The target is a PaaI family thioesterase from Weissella ceti.

Target sequence: MTVSKFFHLNAEILTAELVTVTLPITAQTKQPYGVVHGGINALIAEEAASLGANEALKAADRTDVVAVGVDIQTHHLAAVSQGVLEGRATPIHIGGRIQTWKVSIREMITDTPTAFSTVTLTTMPLPK

Starting minibinder sequence: SVEEEAERRAEEIVEIVEEFEDYIASFNAYQLGDNTWAFLIRFSPDAEEFAEELRELIEELAEENVRIVVRLYPEGIRIVVQIRVEEEQ

Predicted starting complex, target first:
């Protein structure tokens, strides 16, 4: 069971220029007092940015490496307690070794912004 | 049961969306709980038929006693539909 499967993360748009990832809010995503754990925003941001960074590597014919997160900063906005979260990731900078992506996260049913993140990624050789 | 009723209503939403399949770029269904389903629809009609097809889809969905949110993005229209079955009072 991967994190993506456990939380039902789903990529709808997956390109080097735009990634959208959805995550349904369930009891497993919440604090005991009923709002979504802020770390879920960061999880969505990391997933969406990593997917986008890997798409950029593929577009550059860099299939011997994967993108790995170096830094993530997440600014939490509104708290939500139900619905579906979506992260929308776009590149800020795609370099040879370093990529920086921004991710806007919102609750889709109410159109409520829940977070904004920046993610810095580097490359790592694929394990054999 | 509440779960069976929610699933039955979810199937009705699927049938409605399938009527518009030529304009559906993506369609995802999420069971958020025993009594709750949400649907995320990327709707991409032709420019000349945009308003009519959107109106028809929304009217059919609205007949199902659901919550509907429509958002416009550069890449298309996002429609969110939510079913929540209330327990007997």
């Amino acid at each position: 069971m991967t994190v993506s499967k456990f939380f039902h993360l789903n990529a709808e748009i997956l390109t080097a220029e735009l990634v959208t990832v959805t995550l349904p809010i369930t009891a497993q995503t919440k604090q005991p007092y009923g709002v979504v754990h802020g770390g879920i925003n960061a999880l969505i941001a990391e997933e969406a940015a990593s997917l986008g960074a890997n798409e950029a590597l593929k577009a550059a014919d860099r299939t011997d490496v994967v993108a790995v997160g170096v830094d993530i900063q997440t600014h939490h906005l509104a708290a939500v307690s139900q619905g579906v979260l979506e992260g929308r990731a776009t590149p800020i900078h795609i370099g040879g070794r370093i990529q920086t992506w921004k991710v806007s996260i919102r609750e889709m049913i109410t159109d409520t912004p829940t977070a904004f993140s920046t993610v810095t990624l580097t490359t790592m050789p694929l394990p054999k | 049961s509440v779960e069976e009723e929610a699933e039955r209503r979810a199937e009705e939403i699927v049938e409605i969306v399938e009527e518009f399949e030529d304009y559906i770029a993506s369609f995802n269904a999420y069971q958020l709980g025993d009594n709750t389903w949400a649907f995320l629809i990327r709707f991409s009609p032709d420019a000349e038929e945009f308003a009519e097809e959107l109106r028809e889809l929304i009217e059919e969905l609205a007949e199902e006693n659901v919550r509907i949110v429509v958002r416009l993005y550069p890449e298309g229209i996002r429609i969110v539909v939510q079913i929540r079955v209330e327990e007997e009072q």

All structures and binding effects described here are predicted by computation, not measured in a laboratory.

The first design carries Y30H, which would seem to leave predicted affinity where it was. On the binder's first strand, Tyr30 hydrogen-bonds to the target's Thr22 and rests against its Pro24. Histidine keeps the proline contact but gives up the hydrogen bond, which suggests that this bond contributes little. The starting sequence remains the best design so far.

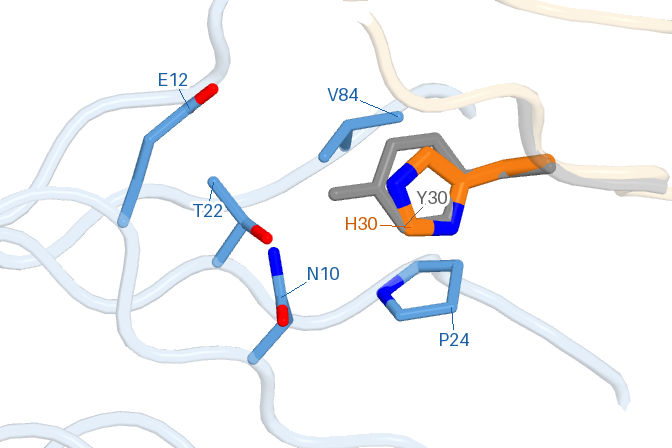
Y30H, with the old side chain in gray, the new one in orange, and target residues including Thr22 and Pro24 in blue. Throughout, dashed lines are the polar contacts of just the one model drawn; the discussion ignores those that don't recur across predictions.

After R71E and E75Q together, the binder is predicted to hold the target more loosely than the best design so far does. Arg71, on the binder's third strand, forms a salt bridge with target Asp111, while Glu75, in the following loop, pairs with target Arg88 and touches Ile13. The edits reverse one charge and neutralize the other, and the variant cannot be placed reliably on the target. Losing these pairings is a plausible cause, though the blame cannot be divided. Both edits are dropped.

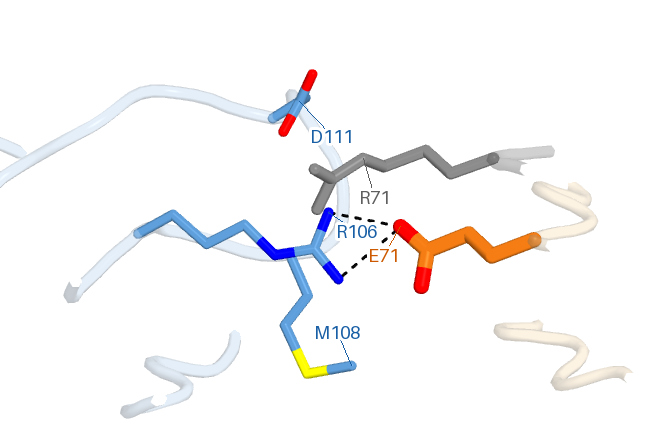
R71E beside target Arg106, Met108 and Asp111.

E75R probably impairs binding. It puts a positive side chain where the binder's glutamate paired with target Arg88, and the model finds no dependable arrangement for the complex. Both replacements tried here remove the negative charge, so the likely lesson is that this loop position needs an acid. Glu75 stays.

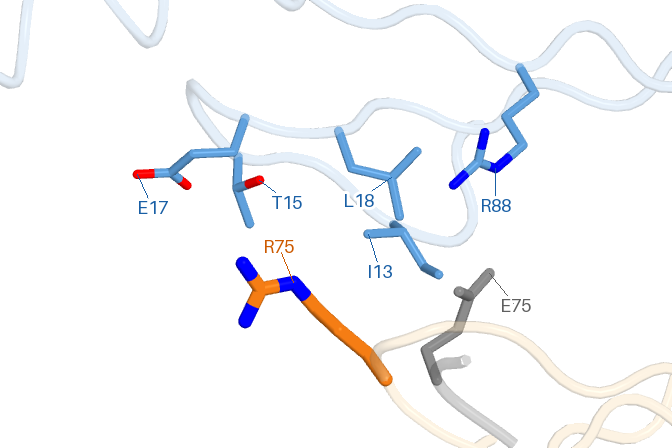
E75R near target Ile13, Leu18 and Arg88.

With L32W, predicted binding is essentially unaffected. Leu32, on the binder's first strand, lies against target Pro24, Gly83 and Val84. Tryptophan keeps Gly83, trades the other contacts for target Gln82 and Ile109, and hydrogen-bonds to that glutamine. Binder Ala38 also comes to touch Ile109. The new contacts apparently just compensate for the old, and leucine is retained.

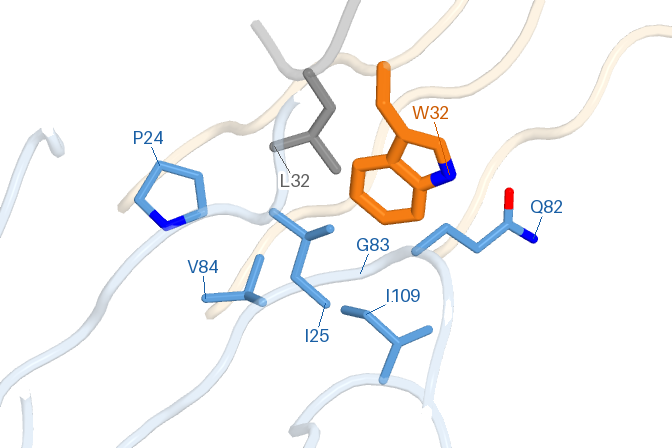
L32W among target Pro24, Gln82, Gly83, Val84 and Ile109.

For the binder carrying R42E, the computed association is on par with the best design so far. Arg42, on the second strand, leans on target Ile13, whereas glutamate finds no lasting partner. The binder shifts, bringing its Ala38 and Leu40 against target Ile109, while its Asn28 lets go of target Glu12 and its Tyr30 leaves Thr22 and Pro24. Gains and losses seem to cancel, and the edit is not kept.

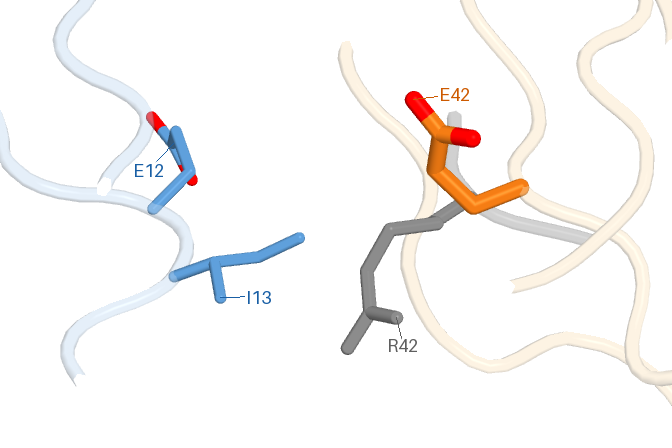
R42E near target Glu12 and Ile13.

My read on Y30M with E49S is a probable gain in affinity. Methionine gives up the tyrosine's contacts with target Thr22 and Pro24 and settles against Val84, while binder Asn28 loses its hydrogen bond to target Glu12. Position 49, in the binder's second helix, has no persistent target contact as either glutamate or serine. A flexible, nonpolar methionine is a reasonable match for valine, but neither edit is tested alone, so the credit belongs to the pair. Both enter the best design so far.

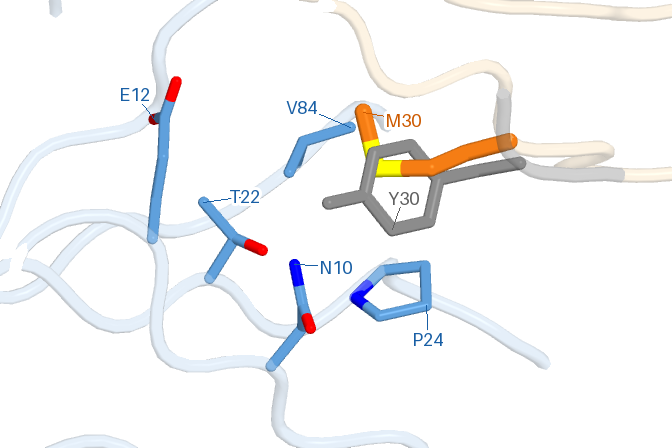
Y30M near target Thr22, Pro24 and Val84.

It would seem that Y73E leaves predicted affinity much higher. In the loop after the binder's third strand, Tyr73 rests on target Arg88. Glutamate instead forms a salt bridge with target Arg106, an attraction that apparently outweighs its closeness to the negatively charged target Glu86.

The rest of the interface adjusts too. Binder Met30 reaches target Pro24, Leu40 meets Thr22, and Arg71 hydrogen-bonds to the backbone of Met108. Meanwhile, binder Arg42 leaves target Ile13 and Arg67 releases Ile109. The gain may therefore reflect both the new charge pair and the altered fit. Y73E is carried forward.

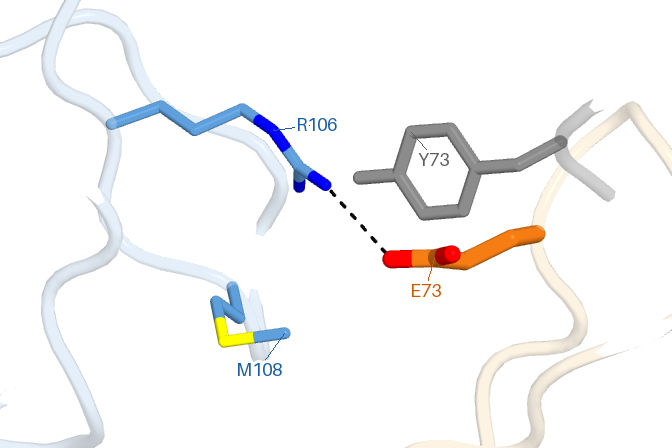
Y73E near target Arg106 and Met108, with the old binder superimposed on the new pose.

After A38G, the modelled binder grips more tightly than the best design so far. Ala38, on the second strand, only grazes target Val84, and glycine makes no lasting contact. The gains appear elsewhere: binder Ser26 meets target Glu12, Arg67 returns to Ile109 as Val69 leaves it, and Arg71 hydrogen-bonds to the Ile109 backbone. Removing a methyl group may let the sheet settle differently against the target. A38G joins Y30M, E49S and Y73E in the best design so far.

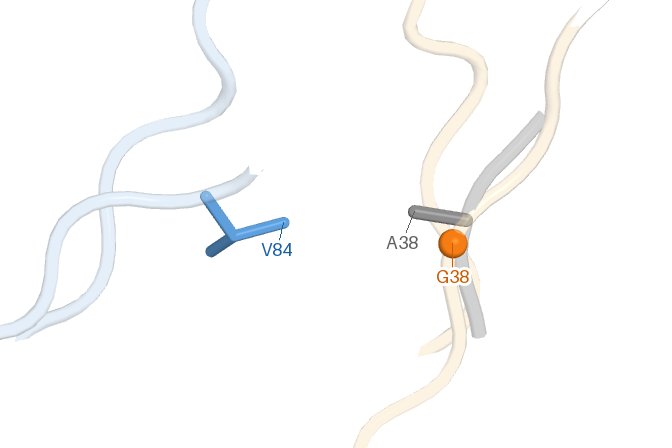
A38G beside target Val84.

The pair E56A and E59Q probably impairs binding severely. Both positions lie in the binder's second helix, and neither engages the target before or after. Even so, binder Ser26, Arg67 and Glu75 lose their contacts with target Glu12, Ile109 and Ile13, respectively. Binder Val69 returns to Ile109, and Arg71 approaches the similarly charged target Arg106. The removal of negative charge could be acting indirectly, but the contacts do not show how. Neither edit is kept.

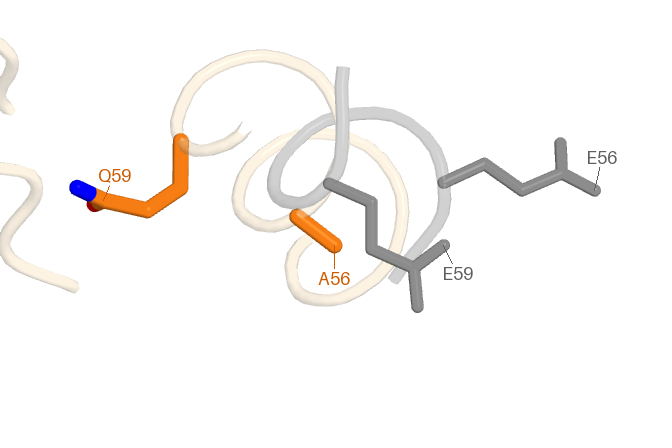
E56A and E59Q, with the old binder superimposed on the new pose and no target residue near enough to draw.

When N28Q and L32Y are combined, predicted binding suffers badly. On the binder's first strand, glutamine preserves the hydrogen bond from Asn28 to target Thr22. Tyrosine keeps the leucine's contacts with target Pro24 and Val84 but loses Gly83, and binder Arg71 moves near target Arg106. These modest differences do not readily explain so large a loss, and this design alone cannot say which edit is responsible. Both are discarded.

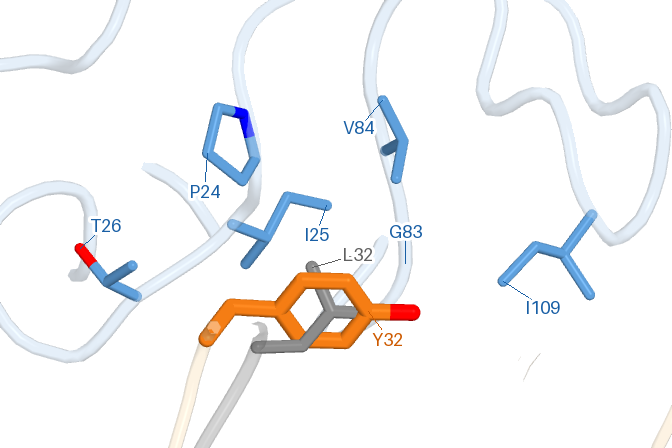
L32Y near target Pro24, Gly83 and Val84.

For the binder carrying N28R and V80I, the predicted association is disfavored relative to the best design so far. Arginine keeps the hydrogen bond to target Thr22, adds one to the backbone of His8, and lies along Asn10. On the binder's fourth strand, isoleucine touches target Met108 and Ile109 just as valine does. The extra contacts bring no net benefit, perhaps in part because binder Arg71 again sits near target Arg106. Asn28 and Val80 remain.

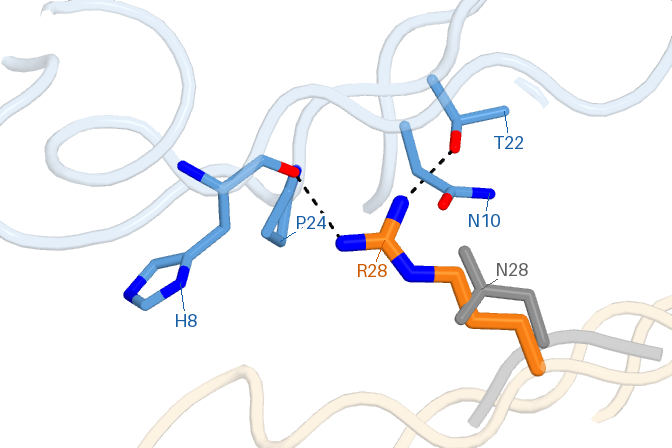
N28R near target His8, Asn10 and Thr22.

My read on L32Y by itself is probably a large loss in affinity. Tyrosine touches the same target residues as leucine, Pro24, Gly83 and Val84, and binder Arg78 even moves away from the like charge of target Arg106. The contacts leave the loss unexplained. Bulk alone is an unlikely cause, since tryptophan was tolerated in the starting binder. This edit could be enough to account for the earlier result with N28Q, and leucine stays.

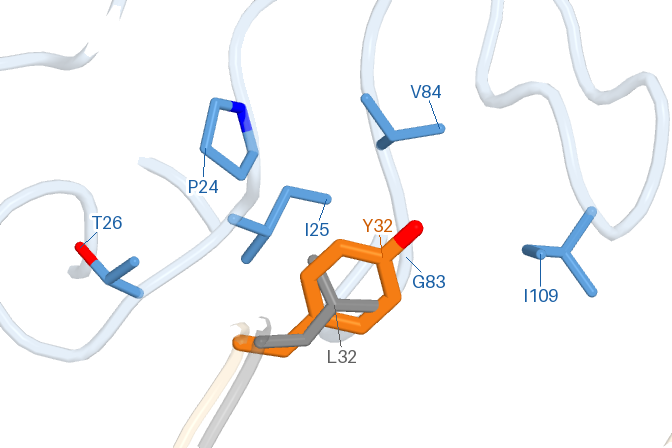
L32Y on its own, beside target Pro24, Gly83 and Val84.

It would seem that Q82L leaves computed affinity about where it was. The binder's Gln82, on its fourth strand, rests against target Ile109, and leucine does the same. A more hydrophobic side chain might be expected to suit isoleucine, but the glutamine's nonpolar stem appears to serve equally well. The best design so far is unchanged.

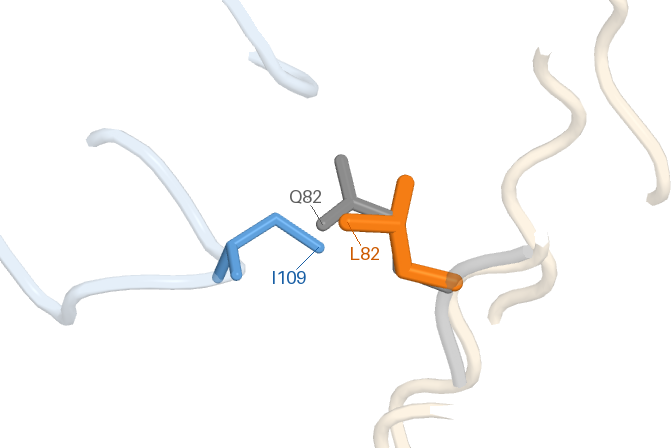
Q82L against target Ile109.

After N28R and N65D, the binder is expected to hold on far more loosely than the best design so far. Arg28 again reaches the backbone of target His8 and touches Asn10 while keeping the bond to Thr22. Position 65, in a binder loop, stays clear of the target as asparagine or aspartate. Binder Arg71 loses its hydrogen bond to the target's Ile109 backbone and nears Arg106, which may contribute to the loss. Arginine at 28 is common to both of its losing pairs, although it is never tested alone. Neither edit is retained.

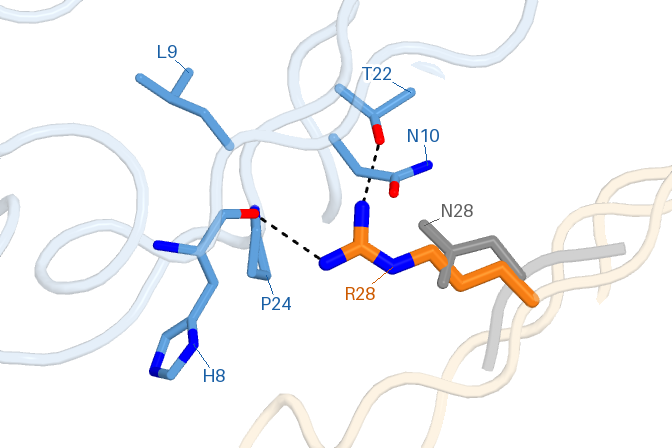
N28R beside target His8, Asn10 and Thr22.

M30E together with P74R probably weakens binding greatly. Binder Met30 covers target Pro24 and Val84, while Pro74, in the loop between Glu73 and Glu75, only brushes target Arg88. The variant has no reliable modelled placement, so its contacts cannot be read. Glutamate would bring a charge onto a nonpolar patch, and arginine would replace a rigid loop residue while adding positive charge near Arg88. Either could be harmful, and both are dropped.

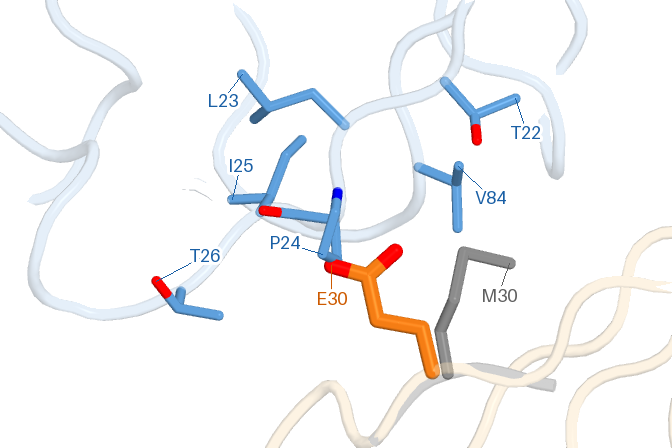
M30E near target Pro24 and Val84, with the variant superimposed on the earlier design's pose.

As for E73D, predicted binding suffers heavily. Like glutamate, aspartate in this binder loop pairs with target Arg106 and lies near Glu86, but it is one methylene group shorter. Binder Ser26 loses target Glu12, Arg67 loses Ile109, and Glu75 loses Ile13. One inference is that the shorter acid keeps its salt bridge only by drawing the binder out of position. With tyrosine also much poorer here, both charge and reach seem to matter. Glu73 is kept.

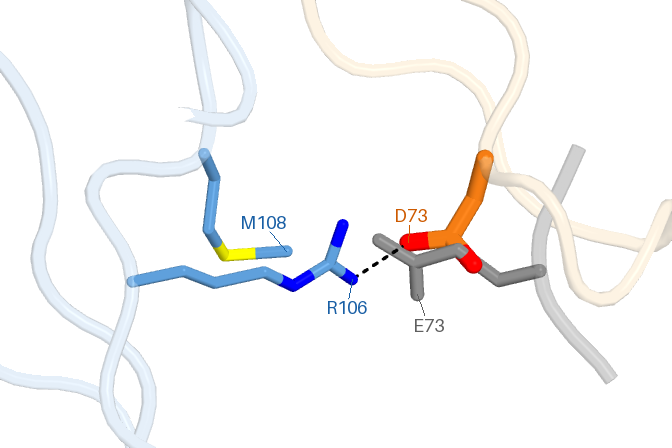
E73D near target Arg106 and Met108, with the old binder superimposed on the new pose.

For the binder carrying F50V, the modelled association is strongly disfavored against the best design so far. Neither side chain at this position in the second helix has a lasting target contact. Yet binder Ser26 leaves target Glu12, Val69 replaces Arg67 against Ile109, and Arg71 loses its bond to the Ile109 backbone and approaches Arg106. The phenylalanine may support the binder's fold from behind the sheet, a role that the smaller valine would fill poorly. Phe50 stays.

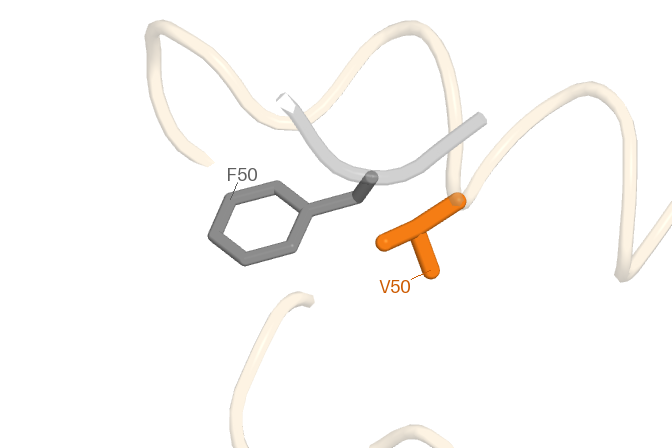
F50V, with the old binder superimposed on the new pose and no target residue within drawing range.

My read on N28K is a probable loss in affinity. Lysine on the binder's first strand touches target Asn10 but abandons the asparagine's hydrogen bond to Thr22, and binder Arg71 once more nears target Arg106. The lost bond is unlikely to be the whole story, because the glutamine and arginine designs kept it and still fared worse, albeit alongside other edits. A longer side chain may simply fit this spot less well. Asn28 is retained.

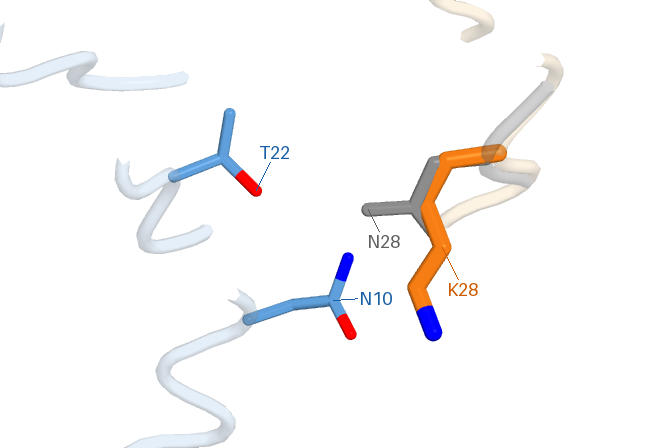
N28K near target Asn10 and Thr22.

The best design overall carries Y30M, A38G, E49S and Y73E. It is predicted to bind far better than the starting binder, and its interface is modelled with confidence.

Final sequence: SVEEEAERRAEEIVEIVEEFEDYIASFNAMQLGDNTWGFLIRFSPDAESFAEELRELIEELAEENVRIVVRLEPEGIRIVVQIRVEEEQ

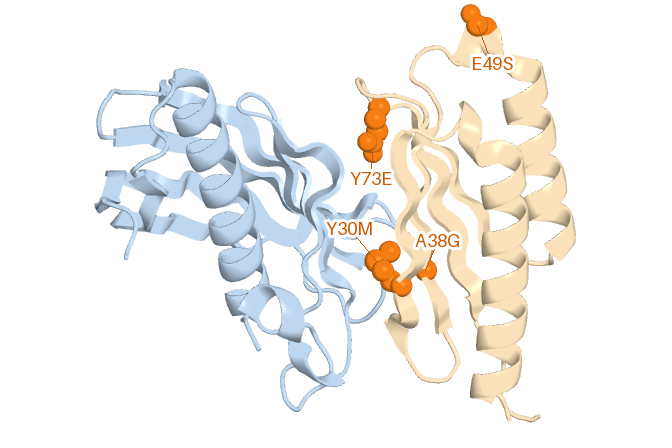
The whole final complex, with the target in pale blue, the binder in pale orange, and side chains that differ from the start as orange spheres.

Against this target, the predictions favor a binder sheet that combines well-placed charges with nonpolar contacts. The clearest preference is for glutamate at binder position 73, reaching target Arg106, where neither aspartate nor tyrosine comes close. Next to it, an acidic Glu75 pairs with target Arg88 and touches Ile13 and Leu18. Binder arginines serve the target's acids: Arg71 meets Asp111 and the backbone of Met108 and Ile109, Arg78 meets Glu12 and Glu86, and Arg42 meets Glu12, although Arg42 was dispensable in the starting binder.

The favored nonpolar contacts place binder Met30 and Leu32 over target Pro24 and Val84, Leu40 against Thr22 and Met108, and Val80 against Met108 and Ile109. Binder position 82 accepts glutamine or leucine beside Ile109. Compact side chains are preferred at binder position 28, where asparagine hydrogen-bonds to target Thr22, and at 38, where glycine does better than alanine.

The predictions argue against tyrosine at binder position 32, positive charge at 75, and long basic side chains at 28. They also caution against fits that bring binder Arg71 near target Arg106, a recurring feature of weaker designs. Even away from the interface, they favor keeping the binder's Phe50 and its Glu56 and Glu59 pair, since edits that never touch the target can still carry a large predicted cost.